Scientist: An arginine on one of the target's helices meets aromatic, aliphatic and acidic side chains of a 93-residue minibinder. The target is an ArsR family DNA-binding transcriptional regulator from an unclassified Bosea.

Its sequence: MDRELAFPAAADIEARTLPDPDLACVEADRMARAGDASELFKILAHRTRLLVLCQIAERERSVSELERVLGLRQAAISPQLARLRIQGIVSTRRDGRNMFYRLENHDIRDLLRAISR

The starting binder: DEFLDVEEILEAMEEYIEENEEDFMDFIKDLKEDLEDMSEEKVEKELYQLAETLVEMYFYFKGGDFDELSEDVKEKLINKLKELIKKMLEKVR

This is the structural model for those sequences.
């Protein structure tokens, strides 16, 4: 009789054998997600880019607002926003002469919220 | 700006980049690290998209309207900026 009183979870038992086609699929999916997470952390691993993302985490901002708040030049901020926009991490909204940037990526927003607690 | 030609626009963009070289080279260094993991085909696509986005942002920054440019003018601007970015990438170690 098992002195620990509990069975190992069924998922733990299944995780011990990798030749199962369904488990092999789960393993491949986890490796793909780890690759995605690595790219996510690369996005955050640049100081200017991180500061910009922090400023737009909860509300949209223009480049002019970001320059003023961060004390950085447009030339330092705009190329980072361009990359983030291409990656779909931020989106734009035009309002006359102003273009506002907002954070679209939920994983990044959640990470930034966790950091700012 | 009814008669701005591509060459005048490109000269203004090049001057802007030169005046802000430190900021752009910092960006280029970071970009180069990301590109090292990509195929040549993917790099070309990424650089084209980047150039397109940067031209658009430059126009908006200067008070112009990128969307009102003809597709021919857009293509010329994008390709010239893409070439400039490639040259800057070569200058980074």
């Amino acid at each position: 009789m098992d002195r620990e009183l509990a069975f190992p979870a069924a998922a733990d038992i299944e995780a011990r054998t990798l030749p199962d086609p369904d488990l092999a699929c789960v393993e491949a999916d986890r490796m793909a997600r780890a690759g995605d997470a690595s790219e996510l952390f690369k996005i955050l691993a640049h100081r200017t880019r991180l500061l910009v993302l922090c400023q737009i985490a909860e509300r949209e901002r223009s480049v002019s607002e970001l320059e003023r708040v961060l004390g950085l030049r447009q030339a330092a901020i705009s190329p980072q926003l361009a990359r983030l926009r291409i990656q779909g991490i931020v989106s734009t909204r035009r309002d006359g002469r102003n273009m506002f940037y907002r954070l679209e990526n939920h994983d990044i927003r959640d990470l930034l919220r966790a950091i700012s607690r | 700006d009814e008669f701005l030609d591509v060459e005048e626009i490109l000269e203004a963009m090049e001057e802007y980049i030169e005046e802000n070289e430190e900021d752009f080279m910092d960006f280029i260094k970071d970009l180069k690290e990301d590109l090292e993991d990509m195929s040549e085909e993917k790099v070309e696509k990424e650089l084209y998209q980047l150039a397109e986005t940067l031209v658009e942002m430059y126009f908006y920054f200067k008070g112009g309207d990128f969307d009102e440019l003809s597709e021919d003018v857009k293509e010329k601007l994008i390709n010239k900026l893409k070439e400039l970015i490639k040259k800057m990438l070569e200058k980074v170690r």

Colleague: That is Arg83. All structures and outcomes here are computed predictions, so real binding may differ. The binder's second and third helices cover the target's Ala75, Pro79, Ala82 and Ile86, with acidic side chains reaching the surrounding arginines. Substitutions are always in the binder, and the residues they contact are the target's.

Scientist: What comes of aspartate 26 to glutamate with phenylalanine 61 to tyrosine? The aspartate hydrogen-bonds to His46, and the ring rests on Gln74.

Colleague: The pair is predicted to be neutral, so the starting design remains the current lead. The glutamate only grazes His46, while the tyrosine keeps Gln74, reaches Val63 and hydrogen-bonds to Glu67. Gain and loss may cancel.

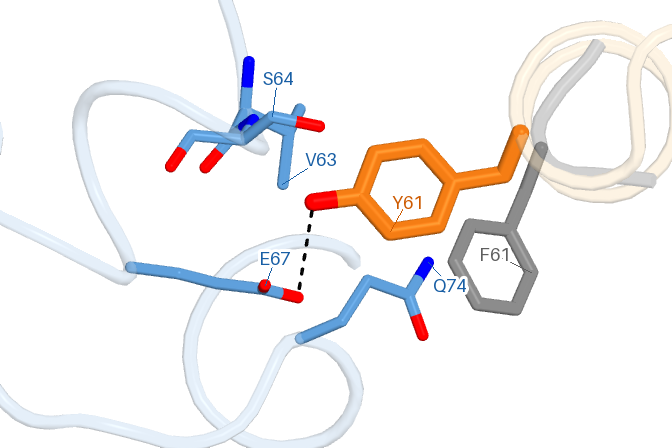
Phenylalanine 61 (gray) to tyrosine (orange), with target residues including Val63, Glu67 and Gln74 in blue. Only one of the repeated predictions is pictured each time, with dashes for its possible hydrogen bonds; the text goes by what most predictions agree on, which may be fewer bonds.

Scientist: And aspartate 37 to glutamate with tyrosine 60 to valine? The loop aspartate pairs with Lys42, and the tyrosine lies against Arg94 and Met99.

Colleague: Neutral is the prediction, and neither is kept. The salt bridge survives and valine retains Met99, which may be enough.

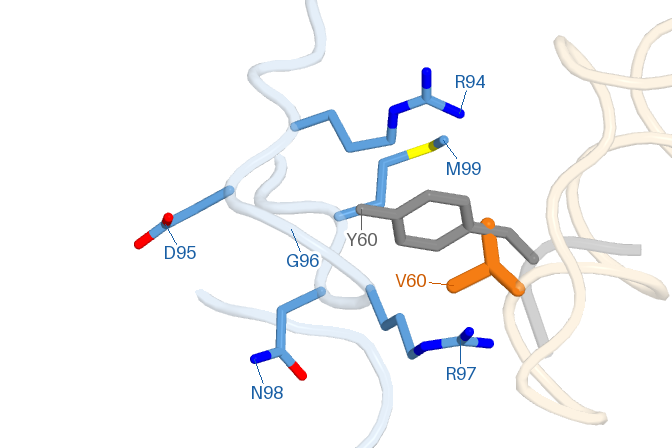
Tyrosine 60 to valine, near the target's Arg94 and Met99.

Scientist: Suppose that Lys42 partner changes, aspartate 37 to histidine, alongside leucine 54 to tryptophan, where leucine touches Pro79 and Ala82.

Colleague: That is predicted to be strongly deleterious. Histidine finds no stable partner, and tryptophan touches only Pro79. Lost charge pairing, excess bulk against the target helix, or both could be responsible.

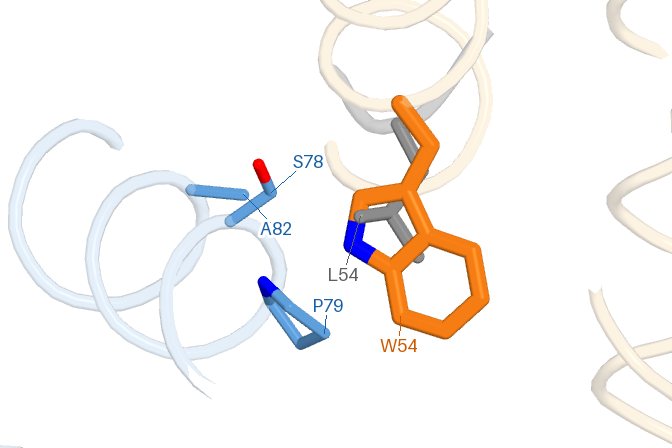
Leucine 54 to tryptophan, by the target's Pro79 and Ala82.

Scientist: What about leucine 50 to alanine and glutamate 56 to arginine? In the third helix, they contact Ile86 and Arg85 respectively.

Colleague: The predicted effect is strongly deleterious. The binder cannot be placed reliably, so its contacts are unknown. Plausibly, alanine covers too little of Ile86, and arginine turns a salt bridge into repulsion.

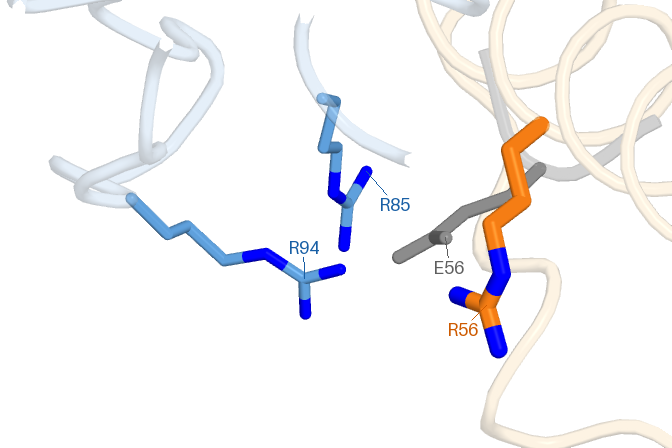
Glutamate 56 to arginine, overlaid on the earlier pose near the target's Arg85 and Arg94.

Scientist: Take aspartate 30 to glutamate, with phenylalanine 61 to tyrosine again beside Gln74. The aspartate touches His46 and bridges Arg49 and Arg83.

Colleague: This variant is predicted to be neutral and is set aside. Glutamate keeps both salt bridges and tyrosine stays on Gln74, so the chemistry probably changes little.

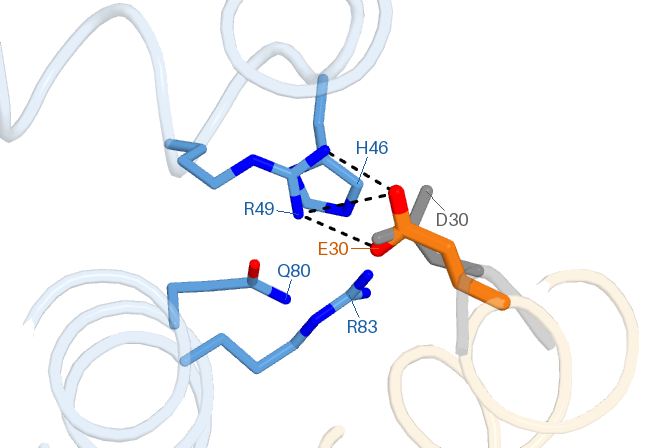
Aspartate 30 to glutamate, among the target's His46, Arg49 and Arg83.

Scientist: How about aspartate 23 to leucine with tyrosine 60 to alanine? The aspartate pairs with Arg73 over Ala75 and Ala76; the tyrosine covers Arg94 and Met99.

Colleague: Together they are predicted to be strongly deleterious. Leucine keeps the alanine contacts without the salt bridge, and the new alanine merely brushes Arg97 and Met99. Weakening two patches at once may be too much.

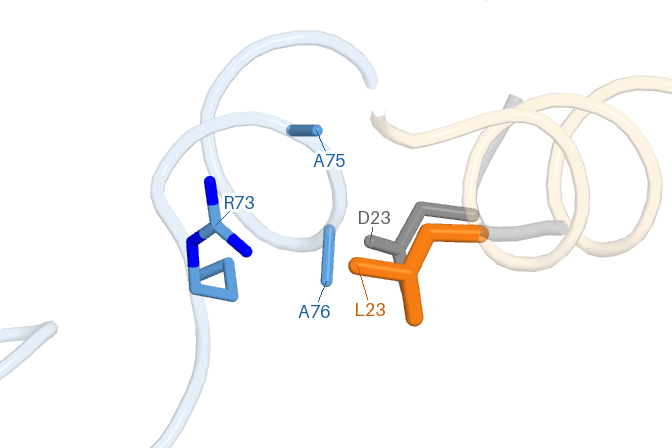
Aspartate 23 to leucine, beside the target's Arg73, Ala75 and Ala76.

Scientist: And tyrosine 60 to methionine at that same spot, with phenylalanine 24 to tyrosine, where the ring covers Ala75 and Pro79?

Colleague: A neutral result is predicted, leaving the current lead unchanged. The new tyrosine keeps both partners, and methionine lies along Arg97, Asn98 and Met99. Position 60 apparently can manage without a ring.

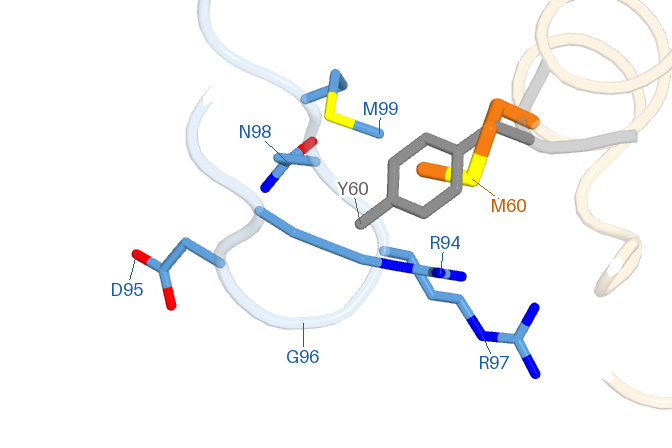
Tyrosine 60 to methionine, along the target's Arg94 through Met99.

Scientist: What of aspartate 23 to glutamate with aspartate 34 to glutamine? They form salt bridges with Arg73 and Arg83 respectively.

Colleague: The combination is predicted to be beneficial and becomes the current lead. Glutamate keeps Arg73, and glutamine hydrogen-bonds to Arg83. That arginine gains the binder's Glu46 and Leu50 while losing its Asp30, and the binder's Asp67 releases Arg94. The rearrangement around Arg83 may help, though neither substitution can be credited alone.

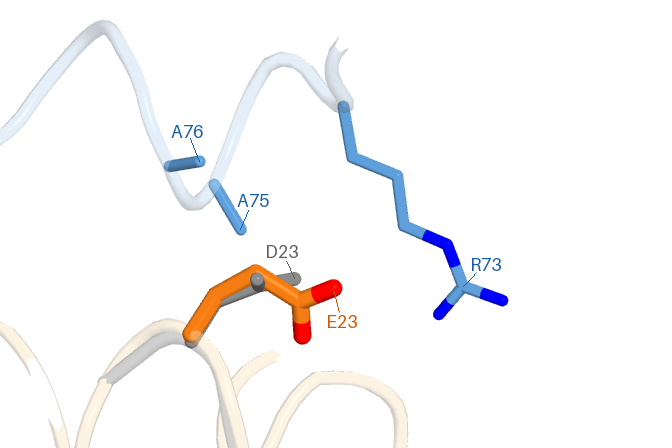
Aspartate 23 to glutamate, beside the target's Arg73, Ala75 and Ala76.

Scientist: From there, consider glutamine 34 to asparagine, at that Arg83 hydrogen bond, with phenylalanine 24 to tyrosine over Ala75 and Pro79.

Colleague: It is predicted to be deleterious. Tyrosine keeps its partners, but asparagine touches Arg83 without the hydrogen bond, perhaps for lack of reach. The binder's Glu23 and Glu46 also lose their salt bridges.

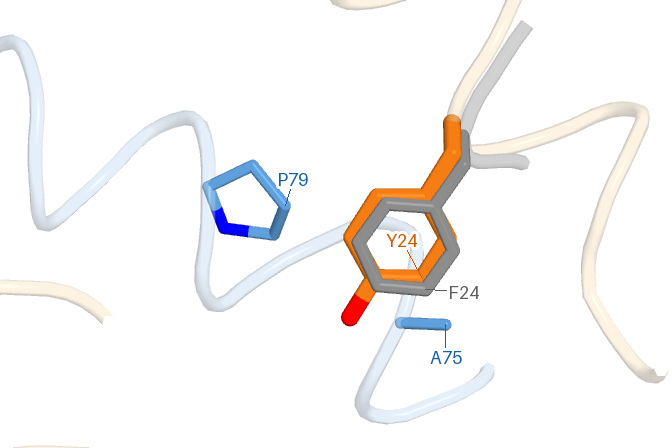
Phenylalanine 24 to tyrosine, over the target's Ala75 and Pro79.

Scientist: What about phenylalanine 27 to tyrosine and phenylalanine 61 to tryptophan? The first touches Pro79 and Arg83, the second now Val63 and Gln74.

Colleague: The prediction is deleterious. Tyrosine adds Gln80, tryptophan loses Val63, and the binder's Thr53 leaves Ile86. The larger rings may disturb how the helices sit.

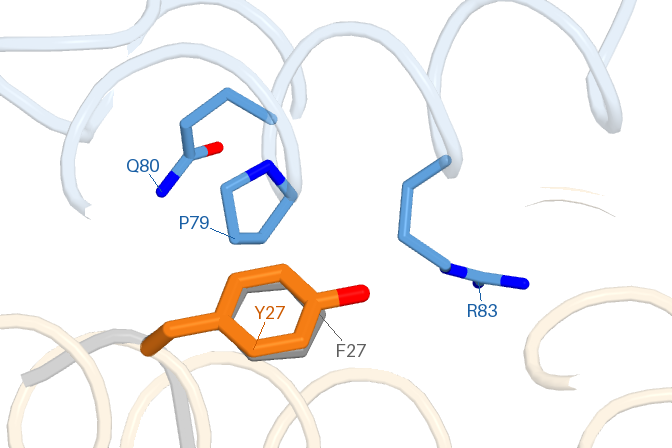
Phenylalanine 27 to tyrosine, by the target's Pro79, Gln80 and Arg83.

Scientist: And leucine 31 to methionine with aspartate 65 to glutamate? The leucine leans on Arg83, and the loop aspartate now pairs with Arg94.

Colleague: These are predicted to be deleterious. Methionine still meets Arg83, but glutamate makes no lasting contact, so the missing salt bridge is a possible cause.

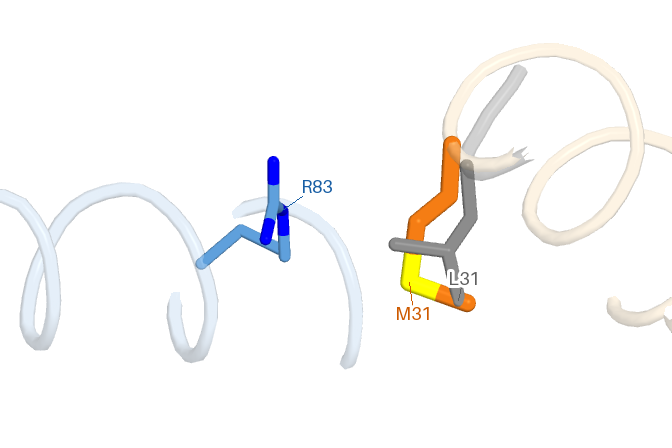
Leucine 31 to methionine, against the target's Arg83.

Scientist: How does glutamate 23 to asparagine fare with leucine 50 to glutamine? The glutamate pairs with Arg73, and the leucine touches Arg83 and Ile86.

Colleague: A strongly deleterious effect is predicted, with no dependable bound arrangement. Removing a charge while making a hydrophobic contact polar could explain it.

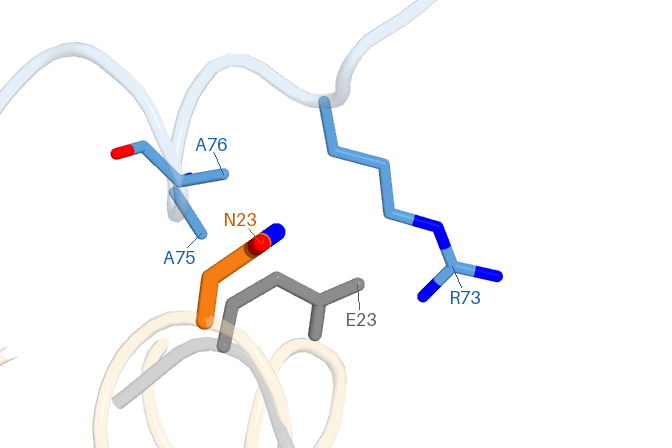
Glutamate 23 to asparagine, overlaid on the earlier pose near the target's Arg73, Ala75 and Ala76.

Scientist: Consider phenylalanine 24 to tryptophan and methionine 57 to glutamine. The ring covers Ala75 and Pro79, the methionine Ser78 and Ala82.

Colleague: This pair is predicted to be beneficial and joins the current lead. Tryptophan rests on Pro79 alone. Glutamine preserves methionine's packing and hydrogen-bonds to Tyr101 and the Ser78 backbone, while the binder's Asp67 regains Arg94. An amide of similar length probably suits those polar groups, although tryptophan's share cannot be separated.

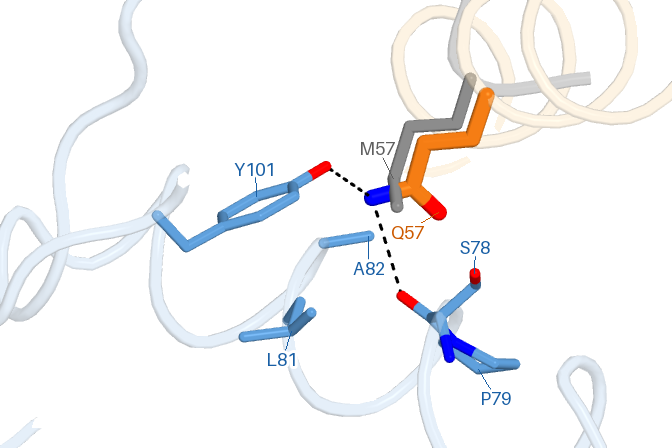
Methionine 57 to glutamine, among the target's Ser78, Ala82 and Tyr101.

Scientist: What about glutamate 23 to aspartate with threonine 53 to valine? The glutamate now touches only Ala75 and Ala76, the threonine Ala82.

Colleague: They are predicted to be neutral and are not adopted. Aspartate keeps both alanines, and valine adds Ile86, perhaps offsetting a lost hydrogen bond between the binder's Asn20 and the target's Arg73.

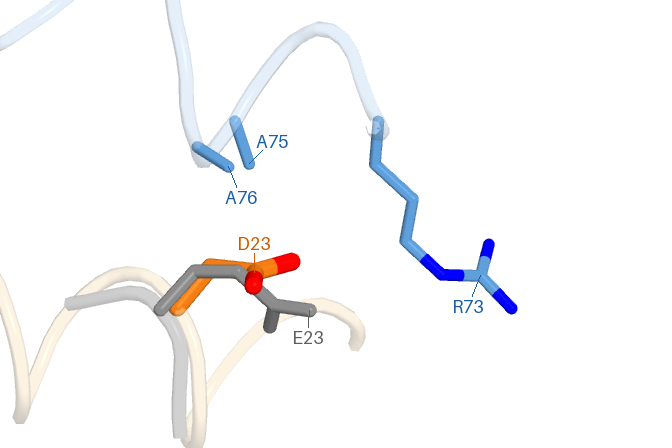
Glutamate 23 to aspartate, beside the target's Arg73, Ala75 and Ala76.

Scientist: And aspartate 30 to glutamate with leucine 31 to serine? The aspartate meets His46 and Arg49, the leucine Arg83.

Colleague: That variant is predicted to be deleterious. Both new residues make polar contacts with Arg83, which loses the binder's Glu46 and Leu50. Since this glutamate is tolerated in an earlier variant, I suspect lost hydrophobic support for the arginine's long stem.

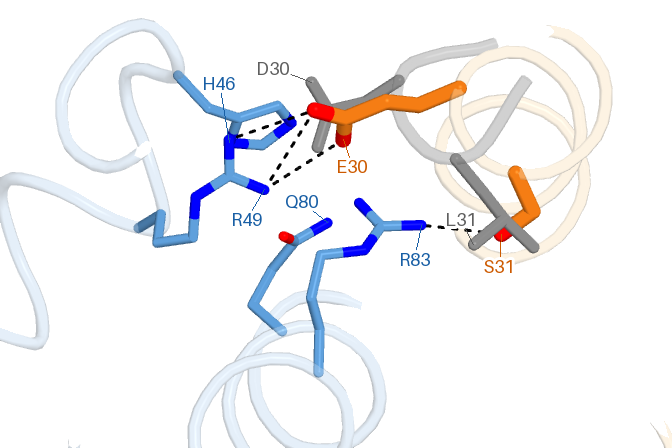
Aspartate 30 to glutamate and leucine 31 to serine, near the target's Arg49 and Arg83.

Scientist: Take tyrosine 16 to methionine with glutamate 23 to leucine. The tyrosine hydrogen-bonds to Gln74 and touches Ala75; the glutamate covers Ala75 and Ala76.

Colleague: Strongly deleterious is the prediction. Methionine scarcely reaches either partner, while leucine keeps the alanines and adds Arg73. Losing the first helix's anchor may matter, but this leucine appears in both this and another strongly deleterious variant, so it may contribute.

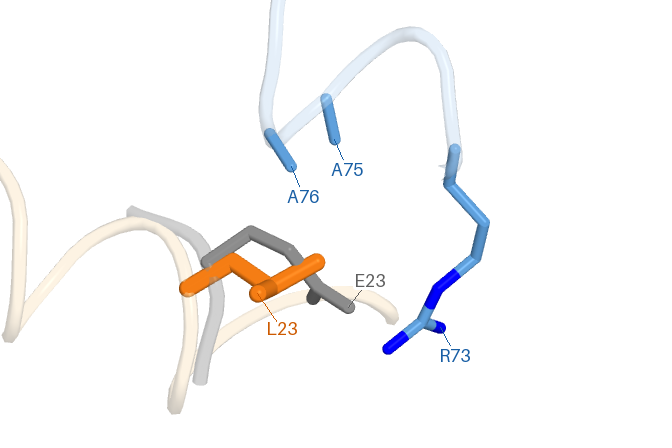
Glutamate 23 to leucine, beside the target's Arg73, Ala75 and Ala76.

Scientist: What of glutamate 23 to phenylalanine, over those alanines, with aspartate 67 to tyrosine, where aspartate pairs with Arg94?

Colleague: The pair is predicted to be deleterious. Phenylalanine adds Arg73, and tyrosine lies against Arg94, probably a poor exchange for a salt bridge. Contacts around Arg83 shift too.

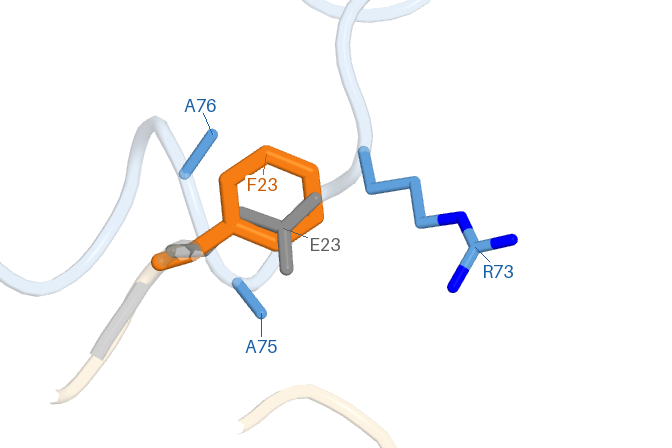
Glutamate 23 to phenylalanine, beside the target's Arg73, Ala75 and Ala76.

Scientist: And glutamate 23 to methionine on the same alanines, with leucine 50 to tyrosine, where leucine touches Arg83 and Ile86?

Colleague: This is predicted to be neutral, so the current lead stands. Methionine adds Arg73 and tyrosine adds Ala82, but the binder's Trp24 and Phe27 lose the target's Pro79 and Arg83 respectively. Those changes may balance.

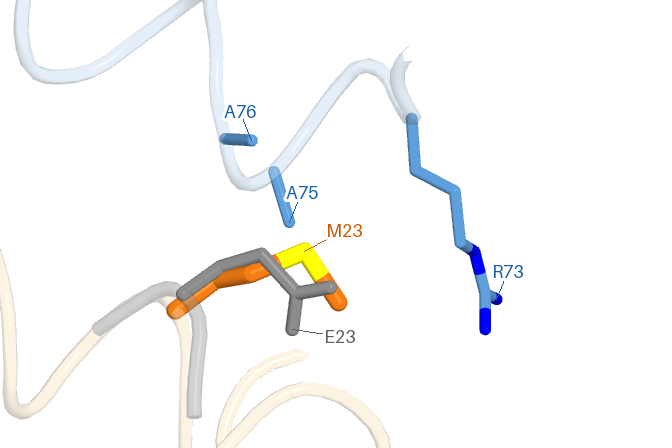
Glutamate 23 to methionine, beside the target's Arg73, Ala75 and Ala76.

Scientist: Which design comes out best overall?

Colleague: The binder carrying Glu23, Trp24, Gln34 and Gln57, whose interface is confidently predicted: DEFLDVEEILEAMEEYIEENEEEWMDFIKDLKEQLEDMSEEKVEKELYQLAETLVEQYFYFKGGDFDELSEDVKEKLINKLKELIKKMLEKVR

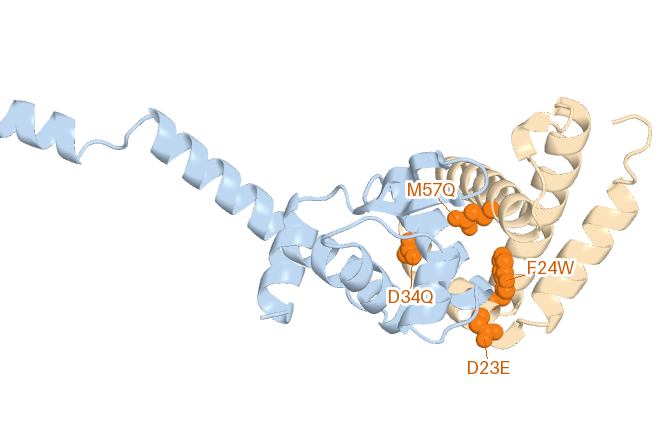
The final complex, with the target pale blue, the binder pale orange and side chains that differ from the start as orange spheres.

Scientist: So what does this target want from a binder?

Colleague: Substitutions come in pairs here, so individual preferences are inferences. The predictions favor hydrophobic side chains along the target helix: rings at binder positions 24 and 27 over Pro79, leucine at 54 by Ala82, and leucines at 31 and 50 against Arg83. They also favor hydrogen bonds from tyrosine at 16 to Gln74, glutamine at 34 to Arg83, and glutamine at 57 to Ser78 and Tyr101. Acids at 30, 46, 56 and in the loop at 65 and 67 complement the target's arginines. Position 23 accepts either acid, or methionine in one pairing, and 60 accepts tyrosine, valine or methionine.

The predictions disfavor variants with small or polar residues at 31 or 50, tryptophan at 54 or 61, a shorter amide at 34, alanine at 60, methionine at 16, or loss of the acids facing the target's Arg85 and Arg94.